Biochemist: The target is the Thil AANH domain-containing protein.

Target sequence: MTKKALLLLSGGFDSAVAYNLLKDNLDIIAIHFDSSKLTGDDALKKVKILQKKLKIKKLIIAPFTNVQVETSKKTEHSLFYVITRRIMYKIAESIAKKENCDFLITGENLAQVSSQTLPNMSIITKSLKMEILRPLLCNDKIEIINISKKIKTYDICSGPELCSILGPKHPVTKANLSIIEQQETNLNINKLIKESVDNIF

Starting minibinder sequence: SLIFALAIVTLALELADEQPGIEEAQRTLRRLYKAAQNNTMESDTLISEIRDLVDELKRIASGDPELLEQVEQWAERVEKAIEEAQQ

Predicted structure:
Amino acid sequence: MTKKALLLLSGGFDSAVAYNLLKDNLDIIAIHFDSSKLTGDDALKKVKILQKKLKIKKLIIAPFTNVQVETSKKTEHSLFYVITRRIMYKIAESIAKKENCDFLITGENLAQVSSQTLPNMSIITKSLKMEILRPLLCNDKIEIINISKKIKTYDICSGPELCSILGPKHPVTKANLSIIEQQETNLNINKLIKESVDNIF
Amino acid sequence: SLIFALAIVTLALELADEQPGIEEAQRTLRRLYKAAQNNTMESDTLISEIRDLVDELKRIASGDPELLEQVEQWAERVEKAIEEAQQ
């Protein structure tokens, strides 16, 4: 019996490649966290094109702008990526449970600069009960790009989009869980999660 | 394919981040992923290497009973993924 997974799909190279690596082993549906109110809709356009190109049978869009804004306003800025990902993955877990998924899938890898580190990934994972598969964890950027070209997603992903400008210039590379949890007391995380989950489309 | 088994192995690496030996385990996983993605290693050899890596992760986790329990649960899932890939 084929197990089901929820892929966190962005307009970048990594998540599309992660899909390709696992598509023959898992029944994969996708979720995209939409920040188009902050960044314009280029990323959303890319994700819809990627869904069609990769033949992903279901794409769920979850609003995420308010999580980013509240985190930026109410927490230490160097911790922005870790805190927003902890919230993002809790939203993904909630939706994955409703969709009867056994796993989350991300394109996270150690080749990324600064915020994608094993300590940070561990702190994010510890906030969840659902397991996160990171099939690209040890791949380098060149390998990911080459796969993207083979599967014909490179041009889609390399198109223009505005990256989030809310992220810190110097994000933490080894977050401390106690500090993260203290900072999160400044947020109404349950309300943020519920707002995103209740407004998917 | 054995890529799914390797994806399950990544669960253990993020929990063992501060343990001695984790950097070599990361390099081994990277090598095995490349071999699987490029089809440059015989399946039986790749399976043996995956099992050796899982055993090494158990040894790395052995000083932390909670971590070791998690690694052992994932090791069972890795074995199931290997069996499915051999069908």

Structural biologist: All the structures and binding outcomes here are computational predictions, and none has been measured.

Biochemist: What happens with L11A and Q26K together in the binder?

Structural biologist: Predicted affinity falls sharply. The binder's Leu11, on helix 1, rests against target Glu131 and Leu133, while its Gln26, on helix 2, only grazes target Leu110, Leu118 and Cys138. The variant cannot be placed reliably. Alanine may leave a gap, or lysine may bring charge too near a nonpolar patch. The starting sequence remains the working design.

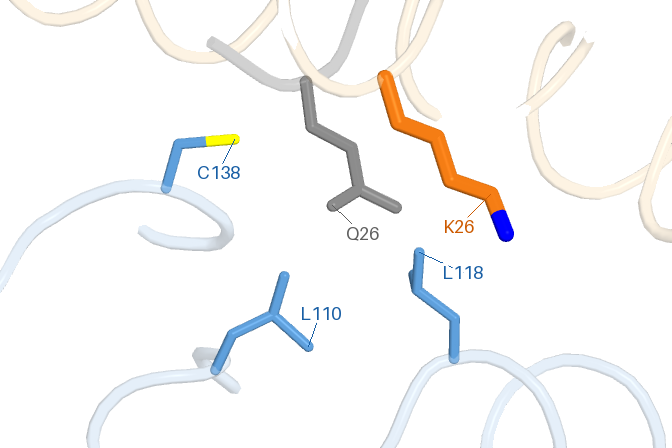
Q26K near target Leu110, Leu118 and Cys138, with the old side chain gray, the new one orange and target residues blue. Only one of the repeated predictions is pictured each time, with dashes for its possible hydrogen bonds; the text counts only contacts that most of the models share.

Biochemist: And L11H on its own?

Structural biologist: Predicted affinity is about unchanged, so the edit is not kept. Histidine still lies against target Glu131 and trades the Leu133 contact for a hydrogen bond to the target's Ile132 backbone. That polar bond plausibly offsets the lost packing.

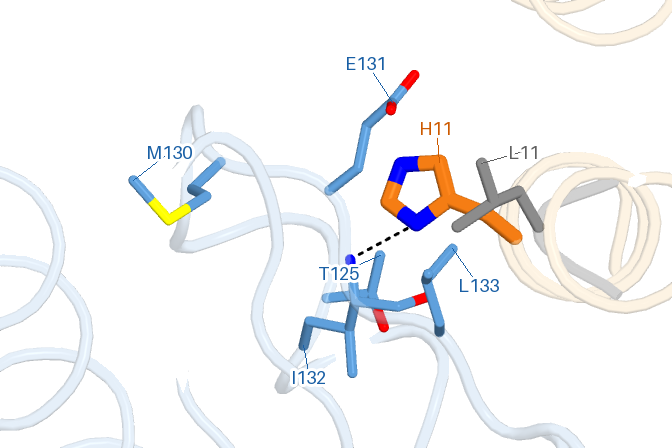
L11H beside target Glu131, Ile132 and Leu133.

Biochemist: What about I8K with R77Q?

Structural biologist: That design is a poorer predicted binder and is set aside. The binder's Ile8, on helix 1, hardly reaches target Leu133, and its Arg77, on helix 4, forms a salt bridge with target Glu131. No dependable complex emerges. Losing the charge pair could matter, as could putting lysine beside a leucine.

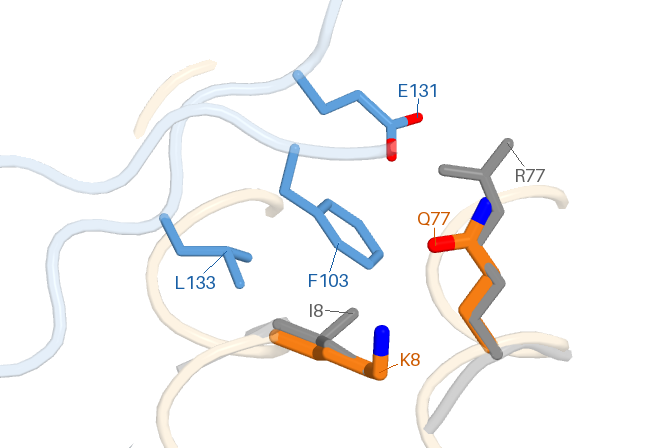
I8K and R77Q laid onto the earlier design's pose, with target Phe103, Glu131 and Leu133.

Biochemist: How does T10V fare?

Structural biologist: It is predicted to bind worse, so threonine stays. The binder's Thr10, on helix 1, sits against target Leu137, while valine's contacts are uncertain. Valine has nearly the same shape, with a methyl replacing the hydroxyl, which suggests the hydroxyl is useful here.

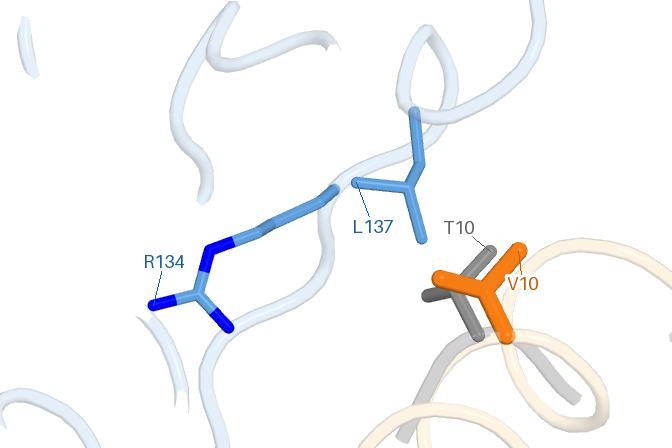
T10V near target Arg134 and Leu137.

Biochemist: What does Q37Y do?

Structural biologist: The calculation disfavors it, and it is dropped. The binder's Gln37, on helix 2, contacts target Leu21. A rigid aromatic ring may fit less easily there than flexible glutamine, though there is no trustworthy model of the variant complex to confirm that.

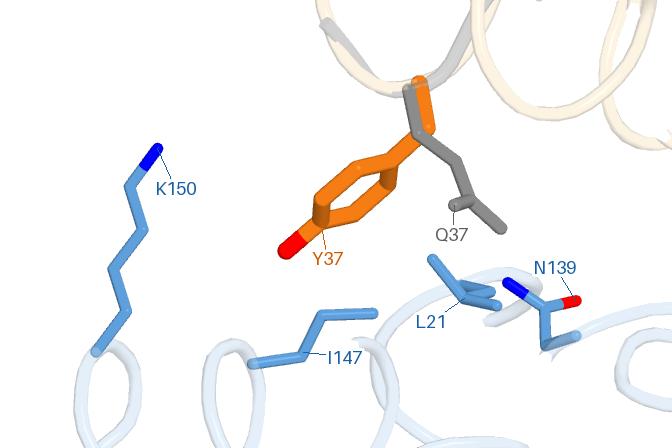
Q37Y among target Leu21, Asn139, Ile147 and Lys150.

Biochemist: And A7S with D17A?

Structural biologist: Predicted affinity holds about level, and neither is adopted. On binder helix 1, Ala7 nestles against target Pro135, whereas serine only brushes it, Leu22 and Leu133. In the following binder loop, Asp17 skims target Pro119, whereas alanine meets Leu118. Binder Leu13, Gln26 and Trp74 also gain packing against target Leu118, Leu110 and Glu131, respectively. Gains and losses may cancel.

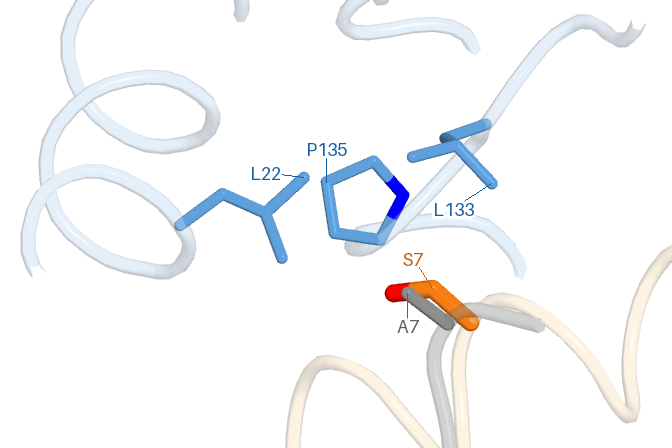
A7S beside target Leu22, Leu133 and Pro135.

Biochemist: What comes of K34H?

Structural biologist: It is predicted to bind about equally well, so the working design stands. The binder's Lys34, on helix 2, lies along target Glu143 and forms a salt bridge with it, while histidine scarcely reaches it. Binder Arg77 also ends up near the like-charged target Lys3. The lost salt bridge appears dispensable.

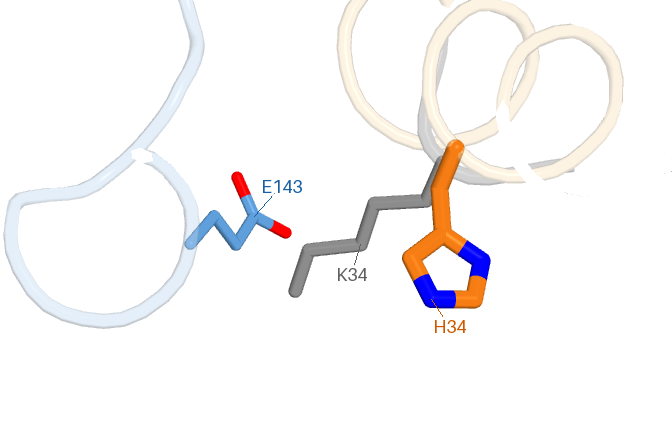
K34H next to target Glu143.

Biochemist: How about T10E?

Structural biologist: That design is far less likely to bind, by the model, and is discarded. Its placement is unresolved, but where binder Thr10 meets target Leu137, a longer, charged side chain would probably be hard to fit and costly to strip of water.

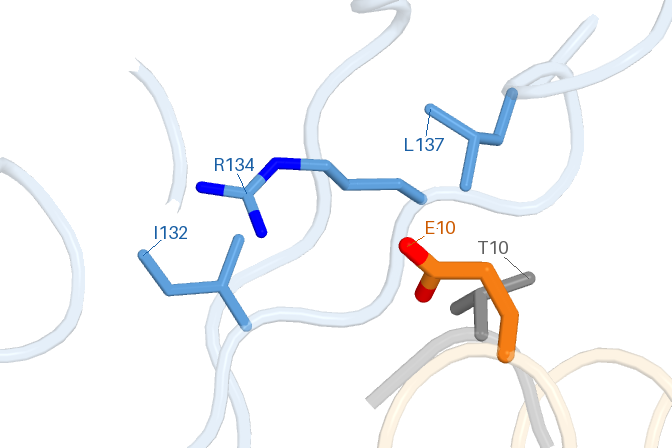
T10E near target Ile132, Arg134 and Leu137.

Biochemist: And E14V?

Structural biologist: Predicted affinity rises greatly, and this becomes the working design. The binder's Glu14, on helix 1, makes a hydrogen bond to target Thr125 and a salt bridge with Arg134. Valine instead packs against target Met121, Ser122 and Arg134. Nearby, binder Leu15 gains contact with target Thr125 and Lys126, and binder Asp17 hydrogen-bonds to target Ser122. My inference is that glutamate's polar bonds do not repay the cost of burying its charge, while a compact nonpolar group lets the helix settle in.

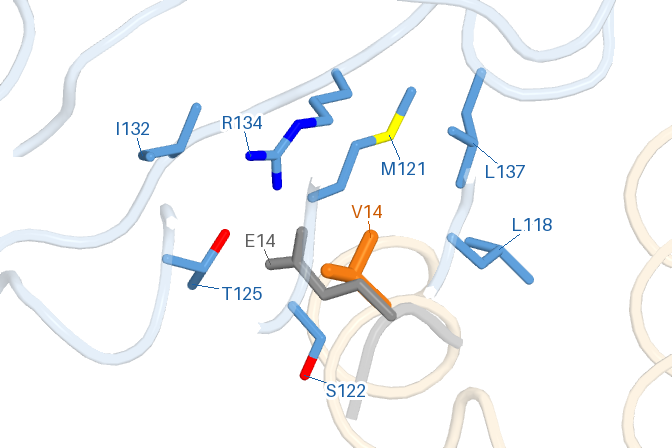
E14V among target Met121, Ser122, Thr125 and Arg134.

Biochemist: What does F4R do on that background?

Structural biologist: It gives a much poorer predicted binder, so phenylalanine stays. The binder's Phe4, early in helix 1, sits among target Leu22, Asn25, Leu26 and Phe103. The arginine variant has no credible bound arrangement, and this largely hydrophobic pocket presumably offers little to compensate a charge.

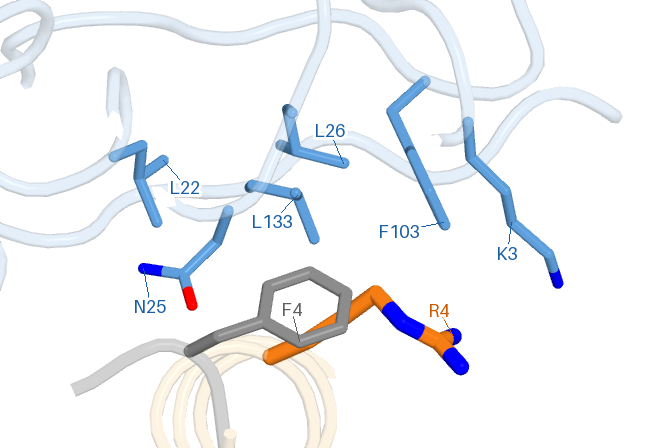
F4R among target Leu22, Asn25, Leu26 and Phe103.

Biochemist: What about I3M with D17F?

Structural biologist: Predicted affinity hardly moves, and neither is retained. Methionine on binder helix 1 touches target Leu21, as isoleucine does. Phenylalanine keeps aspartate's contacts with target Leu118 and Ser122 and adds Pro119, but loses the Ser122 hydrogen bond. Binder Phe4 exchanges target Leu22 for Leu133, and binder Ala7 and Leu11 gain target Leu133 and Ile132, respectively. Extra contacts need not bring a predicted benefit.

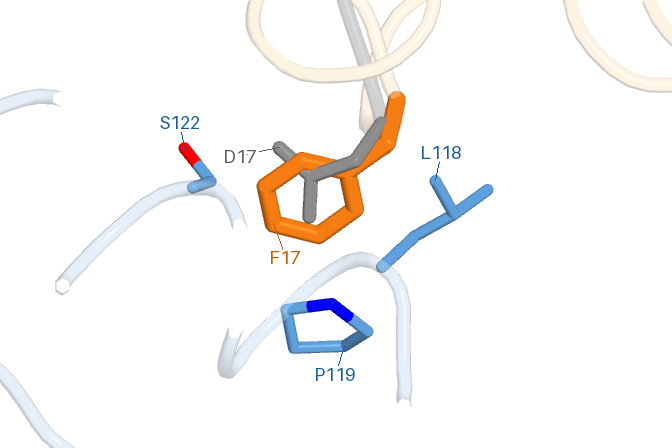
D17F beside target Leu118, Pro119 and Ser122.

Biochemist: And T10W with E18Y?

Structural biologist: The pair is strongly disfavored by the calculation and is left behind. It replaces binder Thr10, against target Leu137, and binder loop residue Glu18, which pairs with target Lys174. The new contacts cannot be assigned with confidence. Tryptophan may be too bulky, but the lost salt bridge could also contribute.

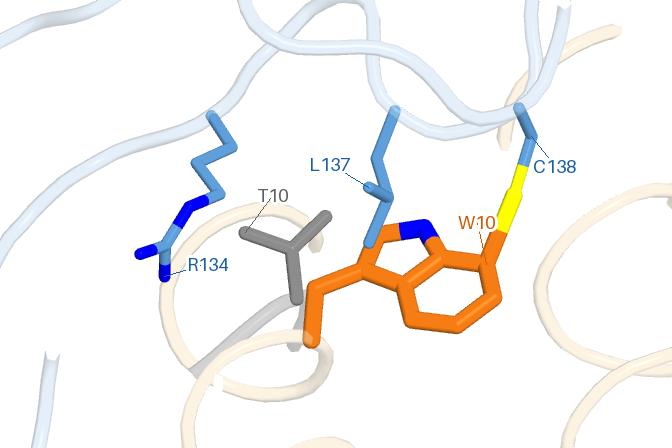
T10W near target Arg134, Leu137 and Cys138.

Biochemist: How do F4S and L13G fare together?

Structural biologist: Predicted affinity drops steeply, so neither is kept. No convincing complex is predicted. Serine probably cannot fill the pocket that binder Phe4 occupies, while glycine removes binder Leu13's side chain from target Leu137 and may loosen helix 1. Either edit could be responsible.

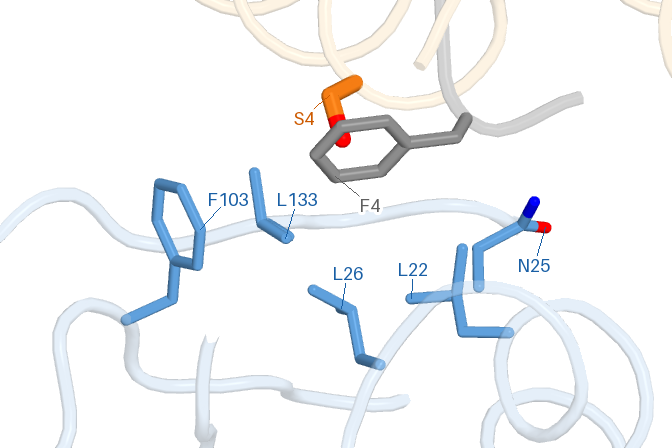
F4S among target Leu22, Asn25, Leu26, Phe103 and Leu133.

Biochemist: What happens with E18N and R30M?

Structural biologist: That design is predicted to bind worse and is not adopted. Binder Asn18 loses the salt bridge to target Lys174 and finds no lasting partner. On binder helix 2, Arg30 hydrogen-bonds to the target's Cys138 backbone and pairs with Asp140 and Glu143, whereas methionine keeps only the packing against Cys138. Binder Ala7 gains contact with target Pro135. Both edits remove charge pairs, so this design cannot show which loss matters.

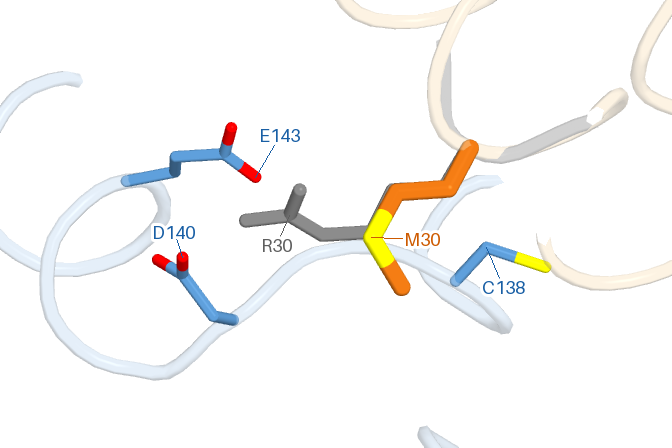
R30M beside target Cys138, Asp140 and Glu143.

Biochemist: What about L11H with D17A?

Structural biologist: This is a better predicted binder and becomes the working design. Histidine again keeps target Glu131 and swaps Leu133 packing for a hydrogen bond to the Ile132 backbone. Alanine retains target Leu118 but gives up Ser122. Binder Thr10 gains a hydrogen bond to the target's Arg134 backbone, and binder Phe4 and Ala7 gain target Leu133 and Leu22, respectively. Binder Leu13 stops packing against target Leu137, as does binder Arg30 against target Asp140.

Both edits appear in earlier designs with level outcomes, so the benefit may depend on their combination or on binder Val14.

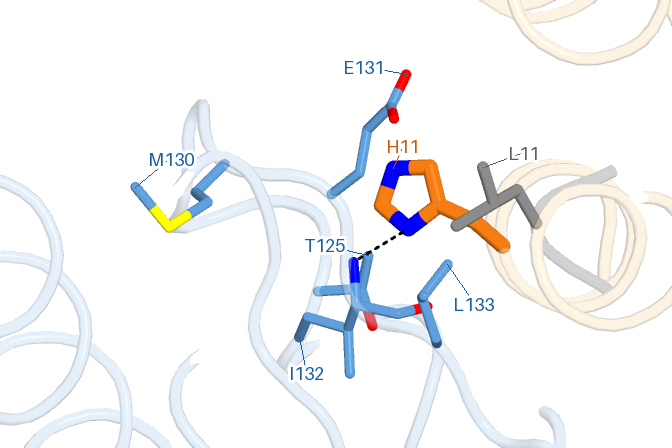
L11H with target Thr125, Glu131, Ile132 and Leu133.

Biochemist: And Y33M?

Structural biologist: The calculation favors it, and it joins the working design. The binder's Tyr33, on helix 2, leans on target Pro135 and hydrogen-bonds to its backbone. Methionine keeps only the packing. A flexible nonpolar chain may fit the proline more comfortably, but the contacts alone do not explain the gain.

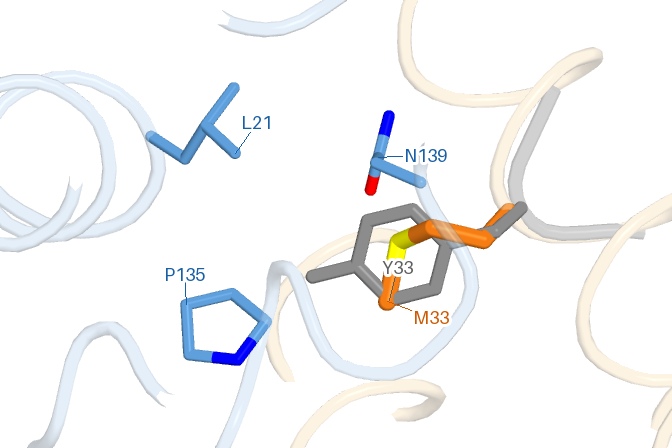
Y33M near target Leu21, Pro135 and Asn139.

Biochemist: What does A17M do?

Structural biologist: Predicted affinity stays much the same, so alanine remains. Methionine reaches beyond target Leu118 to Pro119 and Ser122. Binder Leu15 gains target Lys126, and binder Gln37 hydrogen-bonds to the target's Pro135 backbone, but binder Ala7 and Gln26 lose target Leu22 and Leu110, respectively. More bulk at this loop position seems to add little.

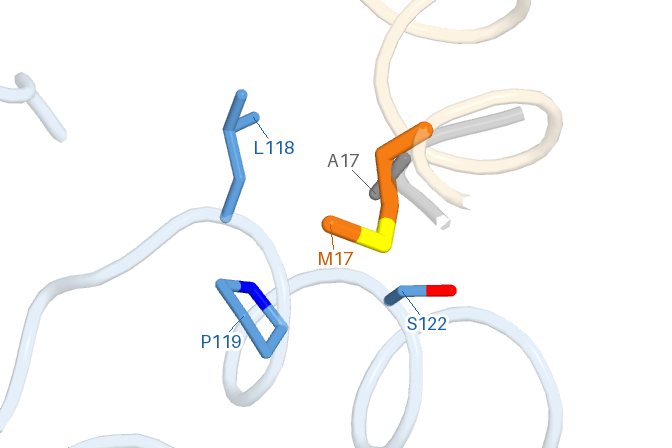
A17M beside target Leu118, Pro119 and Ser122.

Biochemist: How about R30K?

Structural biologist: It is about as likely to bind, by the model, and arginine stays. Lysine still contacts target Cys138 but lacks the backbone hydrogen bond and the salt bridges to Asp140 and Glu143. Binder Arg77 gains target Phe103, while binder Gln26 loses target Leu110. Arginine's specific bonds therefore look dispensable. The fall in predicted affinity with E18N and R30M may instead reflect losing binder Glu18, or losing positive charge near this acidic patch.

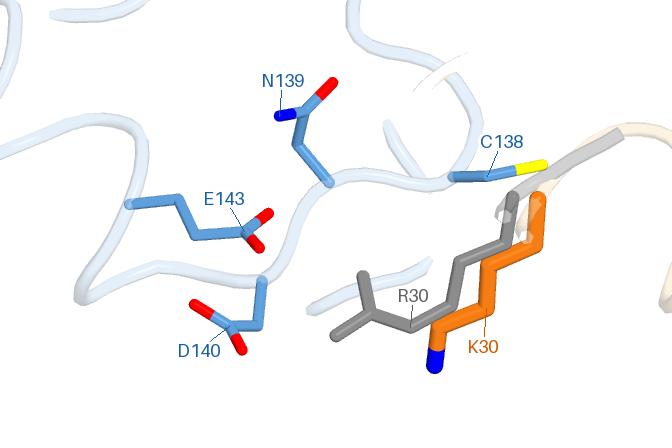
R30K beside target Cys138, Asn139, Asp140 and Glu143.

Biochemist: Which design comes out best overall?

Structural biologist: The one carrying L11H, E14V, D17A and Y33M, which is predicted to bind far better than the start.

Its sequence: SLIFALAIVTHALVLAAEQPGIEEAQRTLRRLMKAAQNNTMESDTLISEIRDLVDELKRIASGDPELLEQVEQWAERVEKAIEEAQQ

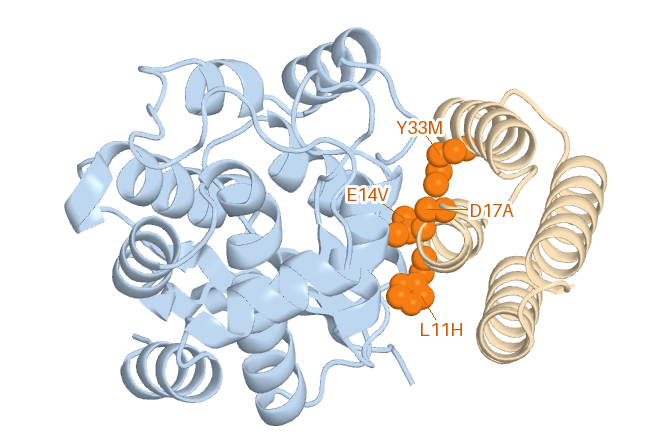
The whole final complex, with the target pale blue, the binder pale orange and side chains that differ from the start as orange spheres.

Biochemist: So what does this target want from a binder?

Structural biologist: The predictions favor a closely fitted, largely nonpolar helix 1 with a few hydrogen bonds to the target's backbone. Binder Phe4 fills the pocket around target Leu22, Leu26 and Phe103. Binder Val14, the clearest single gain, puts a compact nonpolar group against target Met121, Ser122 and Arg134. Binder position 10 favors threonine, probably for both its size and its hydroxyl, and His11 with Ala17 is favored alongside Val14.

On binder helix 2, the predictions prefer methionine to tyrosine at 33 and glutamine to tyrosine at 37. They accept arginine or lysine at 30 and do not require the salt bridge at 34. They argue against arginine at 4, against glutamate at 10 or 14, and against valine at 10. Less certainly, because the evidence comes from paired edits, they disfavor shrinking the binder's side chains at 4, 11 and 13, adding bulk at 10, or removing the charges of its Glu18 and Arg77.